A protein surface that mixes aromatic and aliphatic side chains with charged ones poses a chemical problem: a binder must cover the greasy parts without stranding polar groups away from water. The target here, a PPPDE domain-containing protein from Mortierellaceae, presented such a surface to a 71-residue helical minibinder. All structures, and whether each change helped or hurt binding, came from computation and were not checked by measurement.

Target sequence: MTADLRATMLFRIAELIESSTKDTAEAQFSVIYGRLREFKMLPGRGDTKSNRGFKHWKVLIEIGFDKFTVEFLENSLISQQGVVKILPYDPQTEEETSYALGSMTISTHRLYREILEMYFSWKDYSLTDRNCQHFVKNFLERFWSEMSSKSDHAKGIYYRDTDRATLKARIASFFSRHGSRSRS

Starting binder: SKELFRLEVKADKILQIADAGDSSKINIDEAKKLYGEALELAKKLKDPADKKEAEQKIKDAKKAIDALESQ

The binder's first helix lay along the site. Its Phe5 nestled among the target's Ala14, Ile17, Glu18, His109 and Tyr112, while farther along its Asp19 paired with the target's Lys123. Every mutation was in the binder, and each trial was built on and compared with the best design so far.

Trial 1, E8Q+D12Q+K13W, was expected to be a much weaker binder. Binder Glu8 had formed a salt bridge with the target's Arg113, Asp12 had hydrogen-bonded to its Tyr112, and Lys13 had rested against its Phe11. Two negative charges were lost and a bulky ring added, but without a reliable model of the complex, blame could not be assigned.

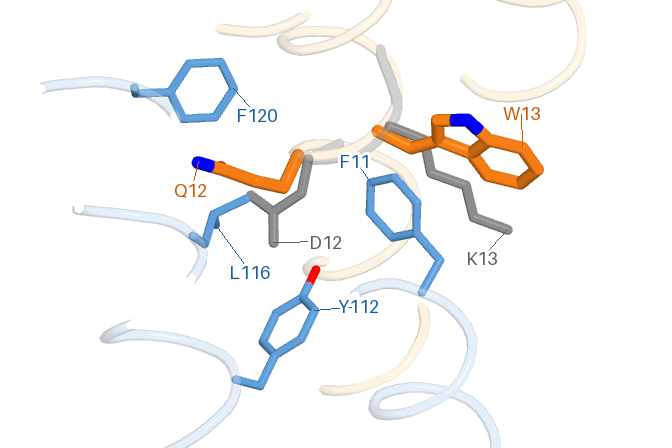
D12Q and K13W overlaid on the earlier pose near target Phe11, Tyr112 and Leu116, with old side chains gray, new ones orange and target residues blue. The close-ups each come from a single predicted structure, whose polar contacts are dashed; the text goes by what most predictions agree on, which may be fewer bonds.

In trial 2, F5V+R6H+D22T was expected to bind far more weakly and could not be placed with confidence. Valine probably could not span the patch that binder Phe5 had covered. However, binder Arg6, which had leaned on target Glu18, changed too, as did the loop residue Asp22, which had no lasting contact.

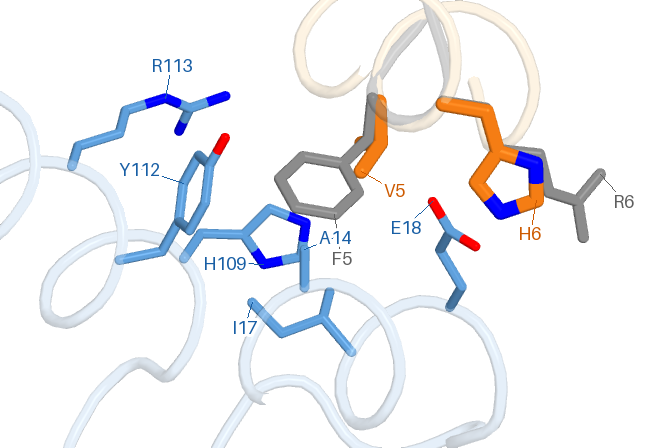
F5V and R6H on the earlier pose, near target Ile17, Glu18 and Tyr112.

Trial 3 combined F5L+V9I+D19N, with a much weaker binder predicted. The substitutions looked conservative, yet they removed the binder's Phe5 ring, enlarged Val9 where it met target Ala14 and Tyr112, and neutralized the partner of target Lys123. Any of these might explain why no dependable arrangement emerged.

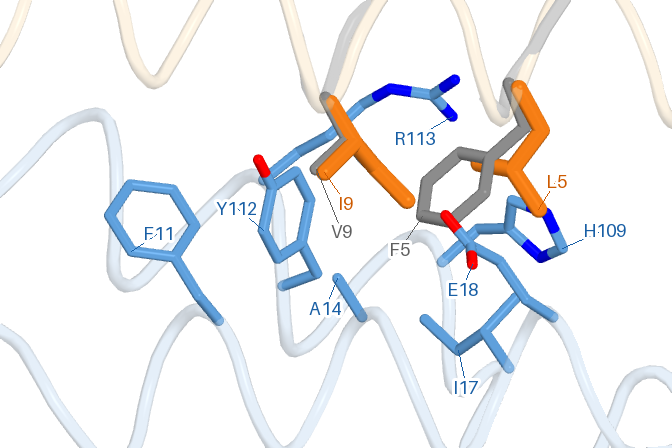
F5L and V9I on the earlier pose, near target Ala14, Ile17 and Tyr112.

F5R+E8R+D22A, in trial 4, was expected to be far weaker. It put a charge in place of the binder's well-packed phenylalanine and another facing target Arg113. The binding mode became uncertain, so poor packing and repulsion were only plausible causes.

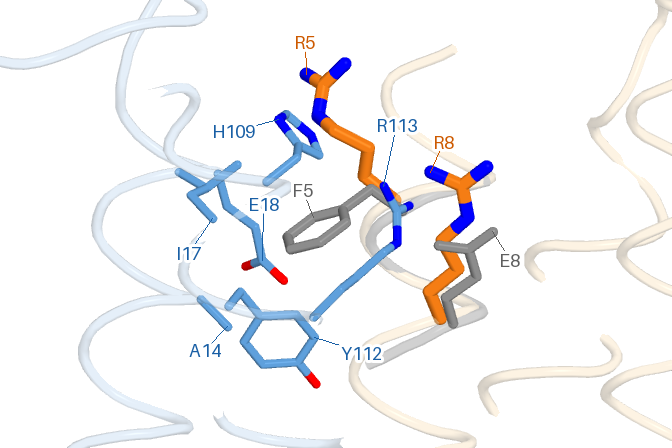
F5R and E8R on the earlier pose, near target Tyr112 and Arg113.

Trial 5 introduced K2L+R6V+D22E, and predicted binding fell sharply, leaving no credible complex. Binder Lys2 had hydrogen-bonded to the target backbone at Glu18 and Ser20, which a leucine side chain cannot do. Valine at binder position 6 also offered less reach toward Glu18 and suits helices poorly.

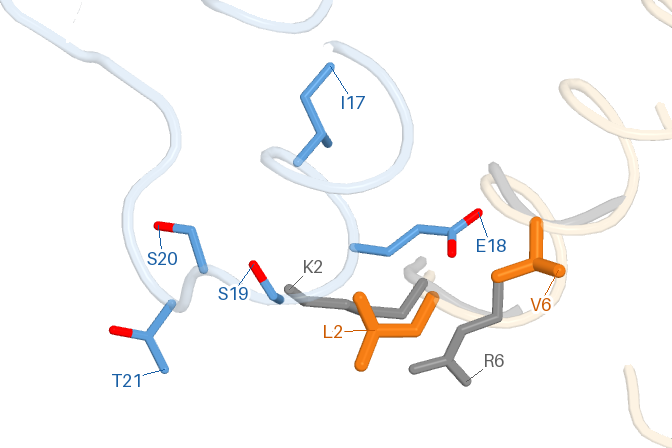
K2L and R6V on the earlier pose, near target Glu18 and Ser20.

Trial 6, R6K+D12N+Q16V, was expected to be a stronger binder and became the best design so far. Binder Gln16 had hydrogen-bonded to the target's Asp4 and Tyr119 and touched its Phe11. Valine gave up those bonds but packed against target Asp4, Ala7, Phe11, Tyr119 and Phe120, suggesting that a compact nonpolar group suited this aromatic cluster. Binder Asn12 preserved the hydrogen bond to target Tyr112 and the contact with Leu116, and added Phe11; an amide should be easier to bury there than a carboxylate.

Elsewhere, binder Asp19 gained packing and a hydrogen bond with target Tyr119. Binder Lys6 only grazed target Glu18, and Lys2 lost its bond to that residue's backbone. All three mutations were carried forward, with their separate contributions unknown.

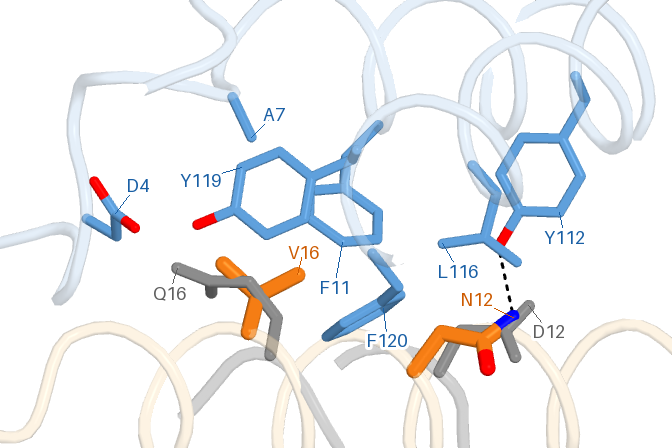
Q16V and D12N among target Phe11, Tyr112, Tyr119 and Phe120.

With E8L+A67S+S70A, trial 7 was expected to yield a much weaker binder. Leucine could not maintain the salt bridge to target Arg113, while the other two positions, in the binder's third helix, had made no stable contact. No trustworthy complex was available to separate these effects.

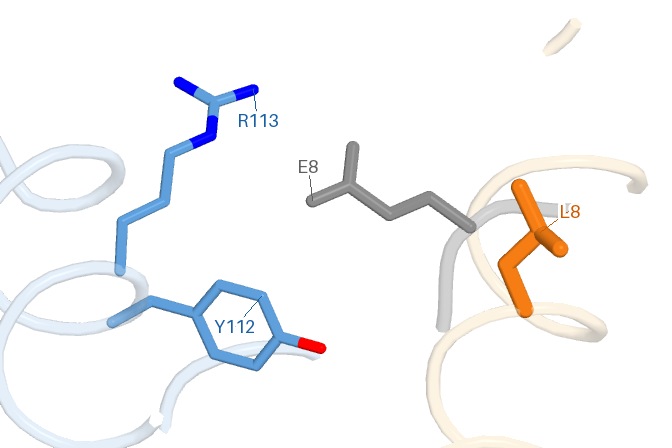
E8L on the earlier pose, near target Tyr112 and Arg113.

Trial 8 tested F5M+D19L+N27M, for which far weaker binding was predicted, with no settled orientation. A flexible chain replaced the binder's Phe5 ring, and leucine could offer neither of Asp19's polar bonds to target Tyr119 and Lys123. Binder Asn27 had only brushed target Ala3.

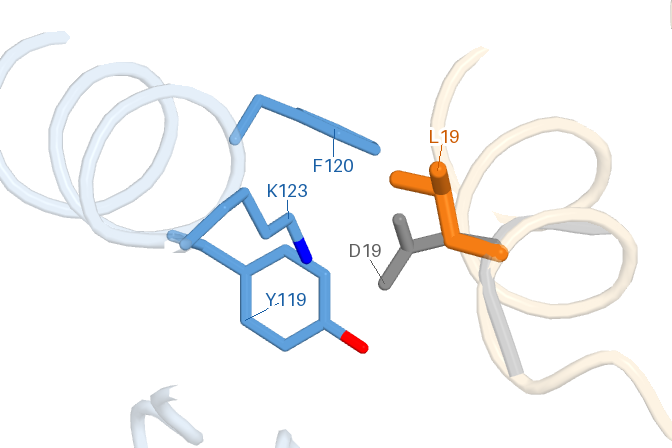
D19L on the earlier pose, near target Tyr119, Phe120 and Lys123.

E8K+L15K+I17K, in trial 9, was expected to be much weaker, and its placement was unresolved. One lysine faced target Arg113, and the others replaced hydrophobic side chains that had touched target Phe120 and Ala3. So much positive charge probably suited none of those neighbors.

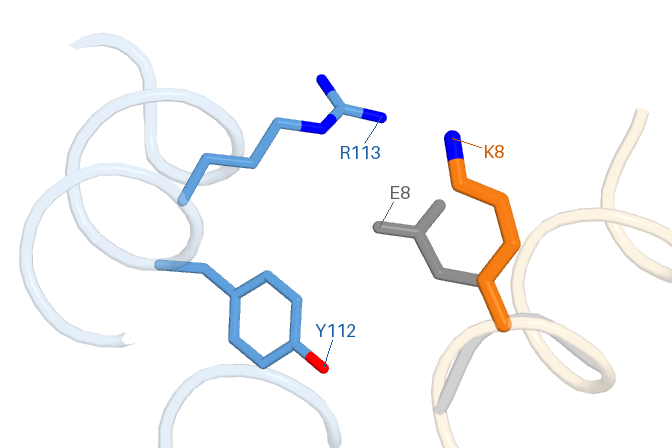
E8K on the earlier pose, near target Tyr112 and Arg113.

Trial 10 made K13V+L15E+D19T, and a much weaker binder was expected. Valine shortened the side chain lying against target Phe11, glutamate put charge beside target Phe120, and threonine could not form a salt bridge with target Lys123. These remained inferences, since the model found no convincing fit.

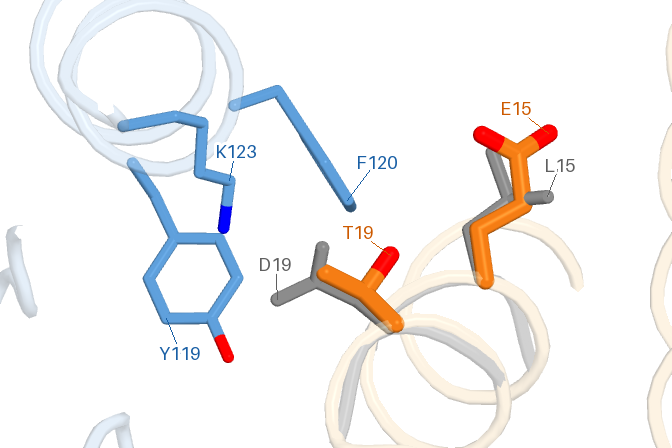
D19T and L15E on the earlier pose, near target Phe120 and Lys123.

In trial 11, E3L+E8L+S70A was expected to be a stronger binder, and all three mutations entered the best design so far. The contacts did not explain it: none of the new residues touched the target steadily, and the salt bridge to target Arg113 was gone. Leucine and alanine favor helices, so the binder's own fold may have benefited.

E8L and S70A had also appeared in trial 7, so losing the salt bridge could not alone account for that result. The two variants differed only in carrying A67S or E3L, showing how much a mutation's companions can matter.

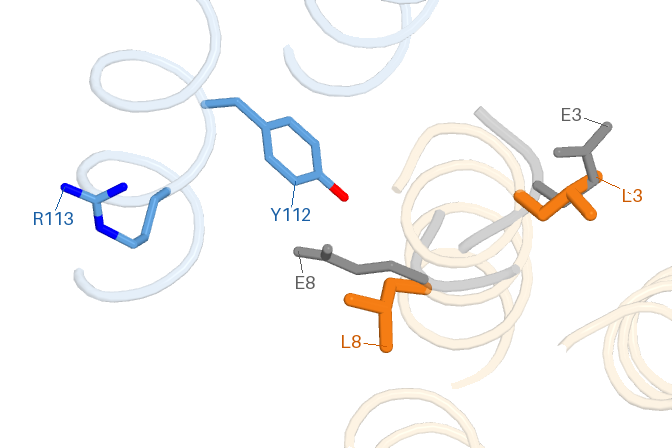
E8L and E3L, with target Tyr112 and Arg113.

Trial 12, K6N+K13F+N27M, was expected to bind far more weakly, with no reliable docking. Binder Lys6 had hardly reached target Glu18, but Asn27 now packed against target Ala3 and Lys13 still lay on target Phe11. Tryptophan, valine and phenylalanine at position 13 had all appeared in poor variants, hinting that lysine's flexible stem and charged tip fitted better.

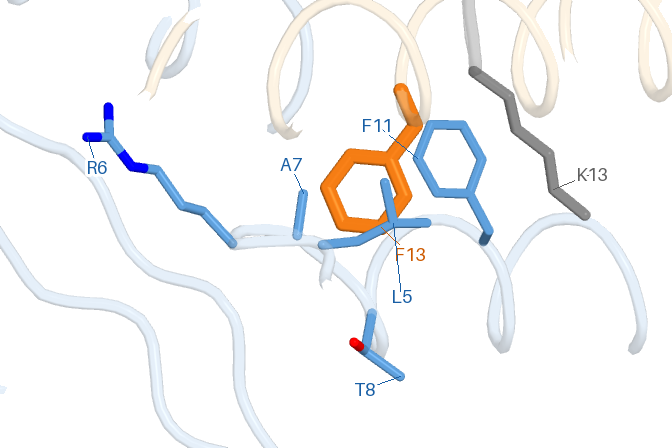
K13F on the earlier pose, near target Ala7 and Phe11.

For N12F+L15V+V16M in trial 13, the prediction was a much weaker binder without a well-defined complex. Phenylalanine could not keep the hydrogen bond to target Tyr112, and valine offered less reach toward target Phe120. Methionine may have crowded the aromatic cluster around binder position 16.

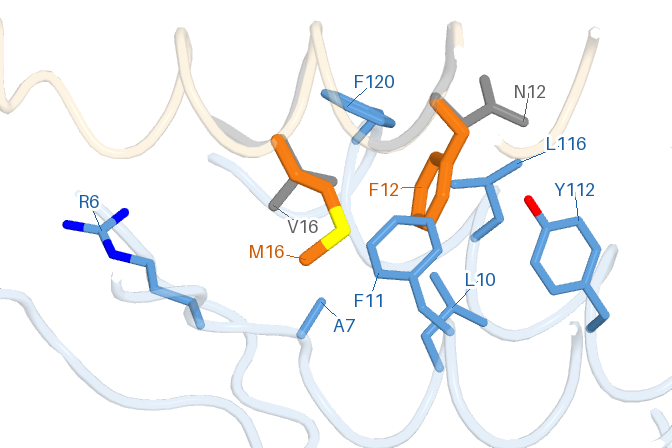
V16M and N12F on the earlier pose, near target Phe11, Tyr112 and Phe120.

Trial 14, L8E+V16I+K33R, was expected to be a weaker binder, though it retained a defined interface. Binder Glu8 restored the salt bridge to target Arg113. Ile16 touched target Asp4 and Ala7, which Val16 by then no longer did, while Arg33, like the lysine before it, had no steady partner. Binder Asn12 lost contact with target Phe11, perhaps because the larger isoleucine shifted the helix. Extra contacts did not guarantee a better prediction.

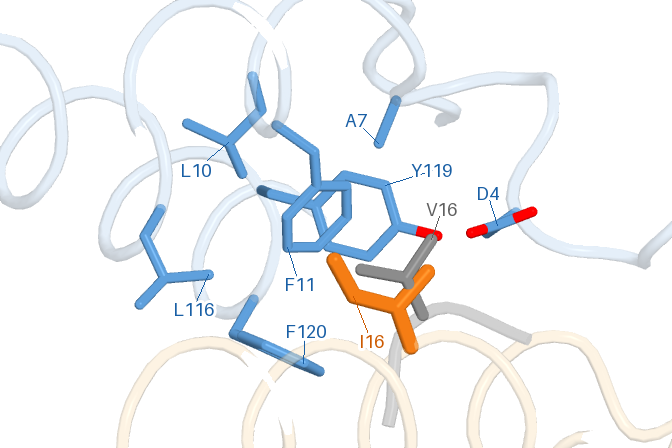
V16I among target Ala7, Phe11, Tyr119 and Phe120.

D19E+A20P+N27V, in trial 15, was expected to be far weaker and could not be positioned reliably. Binder Asp19 by now bridged the target's Arg6 and Lys123, and the longer glutamate may have misplaced that charge. Proline could have distorted the helix where binder Ala20 met target Arg6, and valine altered the contact with target Ala3.

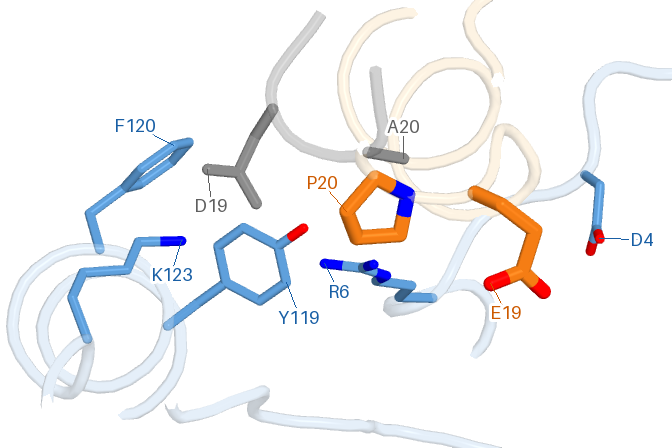
D19E and A20P on the earlier pose, near target Arg6 and Lys123.

Trial 16 brought V9L+D19V+E30L, with a much weaker binder expected and no clear binding mode. Leucine added bulk where binder Val9 fitted against target Phe11 and Ala14, and valine at position 19 could make neither salt bridge. Binder Glu30 had scarcely met target Met1.

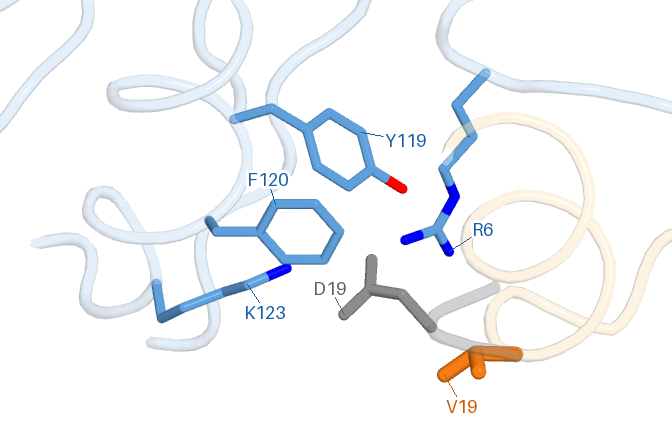
D19V on the earlier pose, near target Arg6, Tyr119 and Lys123.

The best design overall came from trial 11 and carried E3L+R6K+E8L+D12N+Q16V+S70A. It was expected to be a much stronger binder than the starting design, with a confidently modelled interface.

Final binder: SKLLFKLLVKANKILVIADAGDSSKINIDEAKKLYGEALELAKKLKDPADKKEAEQKIKDAKKAIDALEAQ

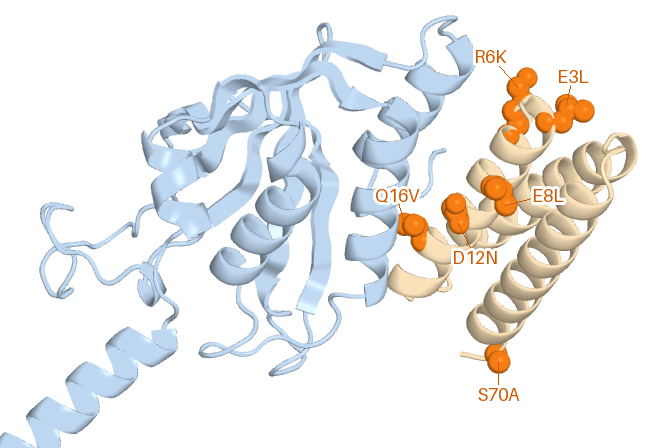
The final complex, with the target pale blue, the binder pale orange and side chains differing from the start as orange spheres.

For this target, the predictions favored a helix presenting an aromatic ring at binder position 5, compact valines at 9 and 16, and leucine at 15, together covering the surface around target Phe11, Ala14, Ile17, Tyr112 and Phe120. They favored a small neutral amide at 12 to bond with target Tyr112, lysine at 13 along target Phe11, and aspartate at 19 to engage target Arg6, Tyr119 and Lys123. Binder Ile17, Ala20, Ile26 and Asn27 added contacts near the target's N-terminus, whereas the salt bridge to target Arg113 was dispensable.

The predictions argued against replacing binder Phe5 or Asp19, enlarging positions 9, 12 or 16, putting a ring at 13, or adding charge at 15. Because mutations always came in groups, these preferences describe patterns across variants rather than isolated effects.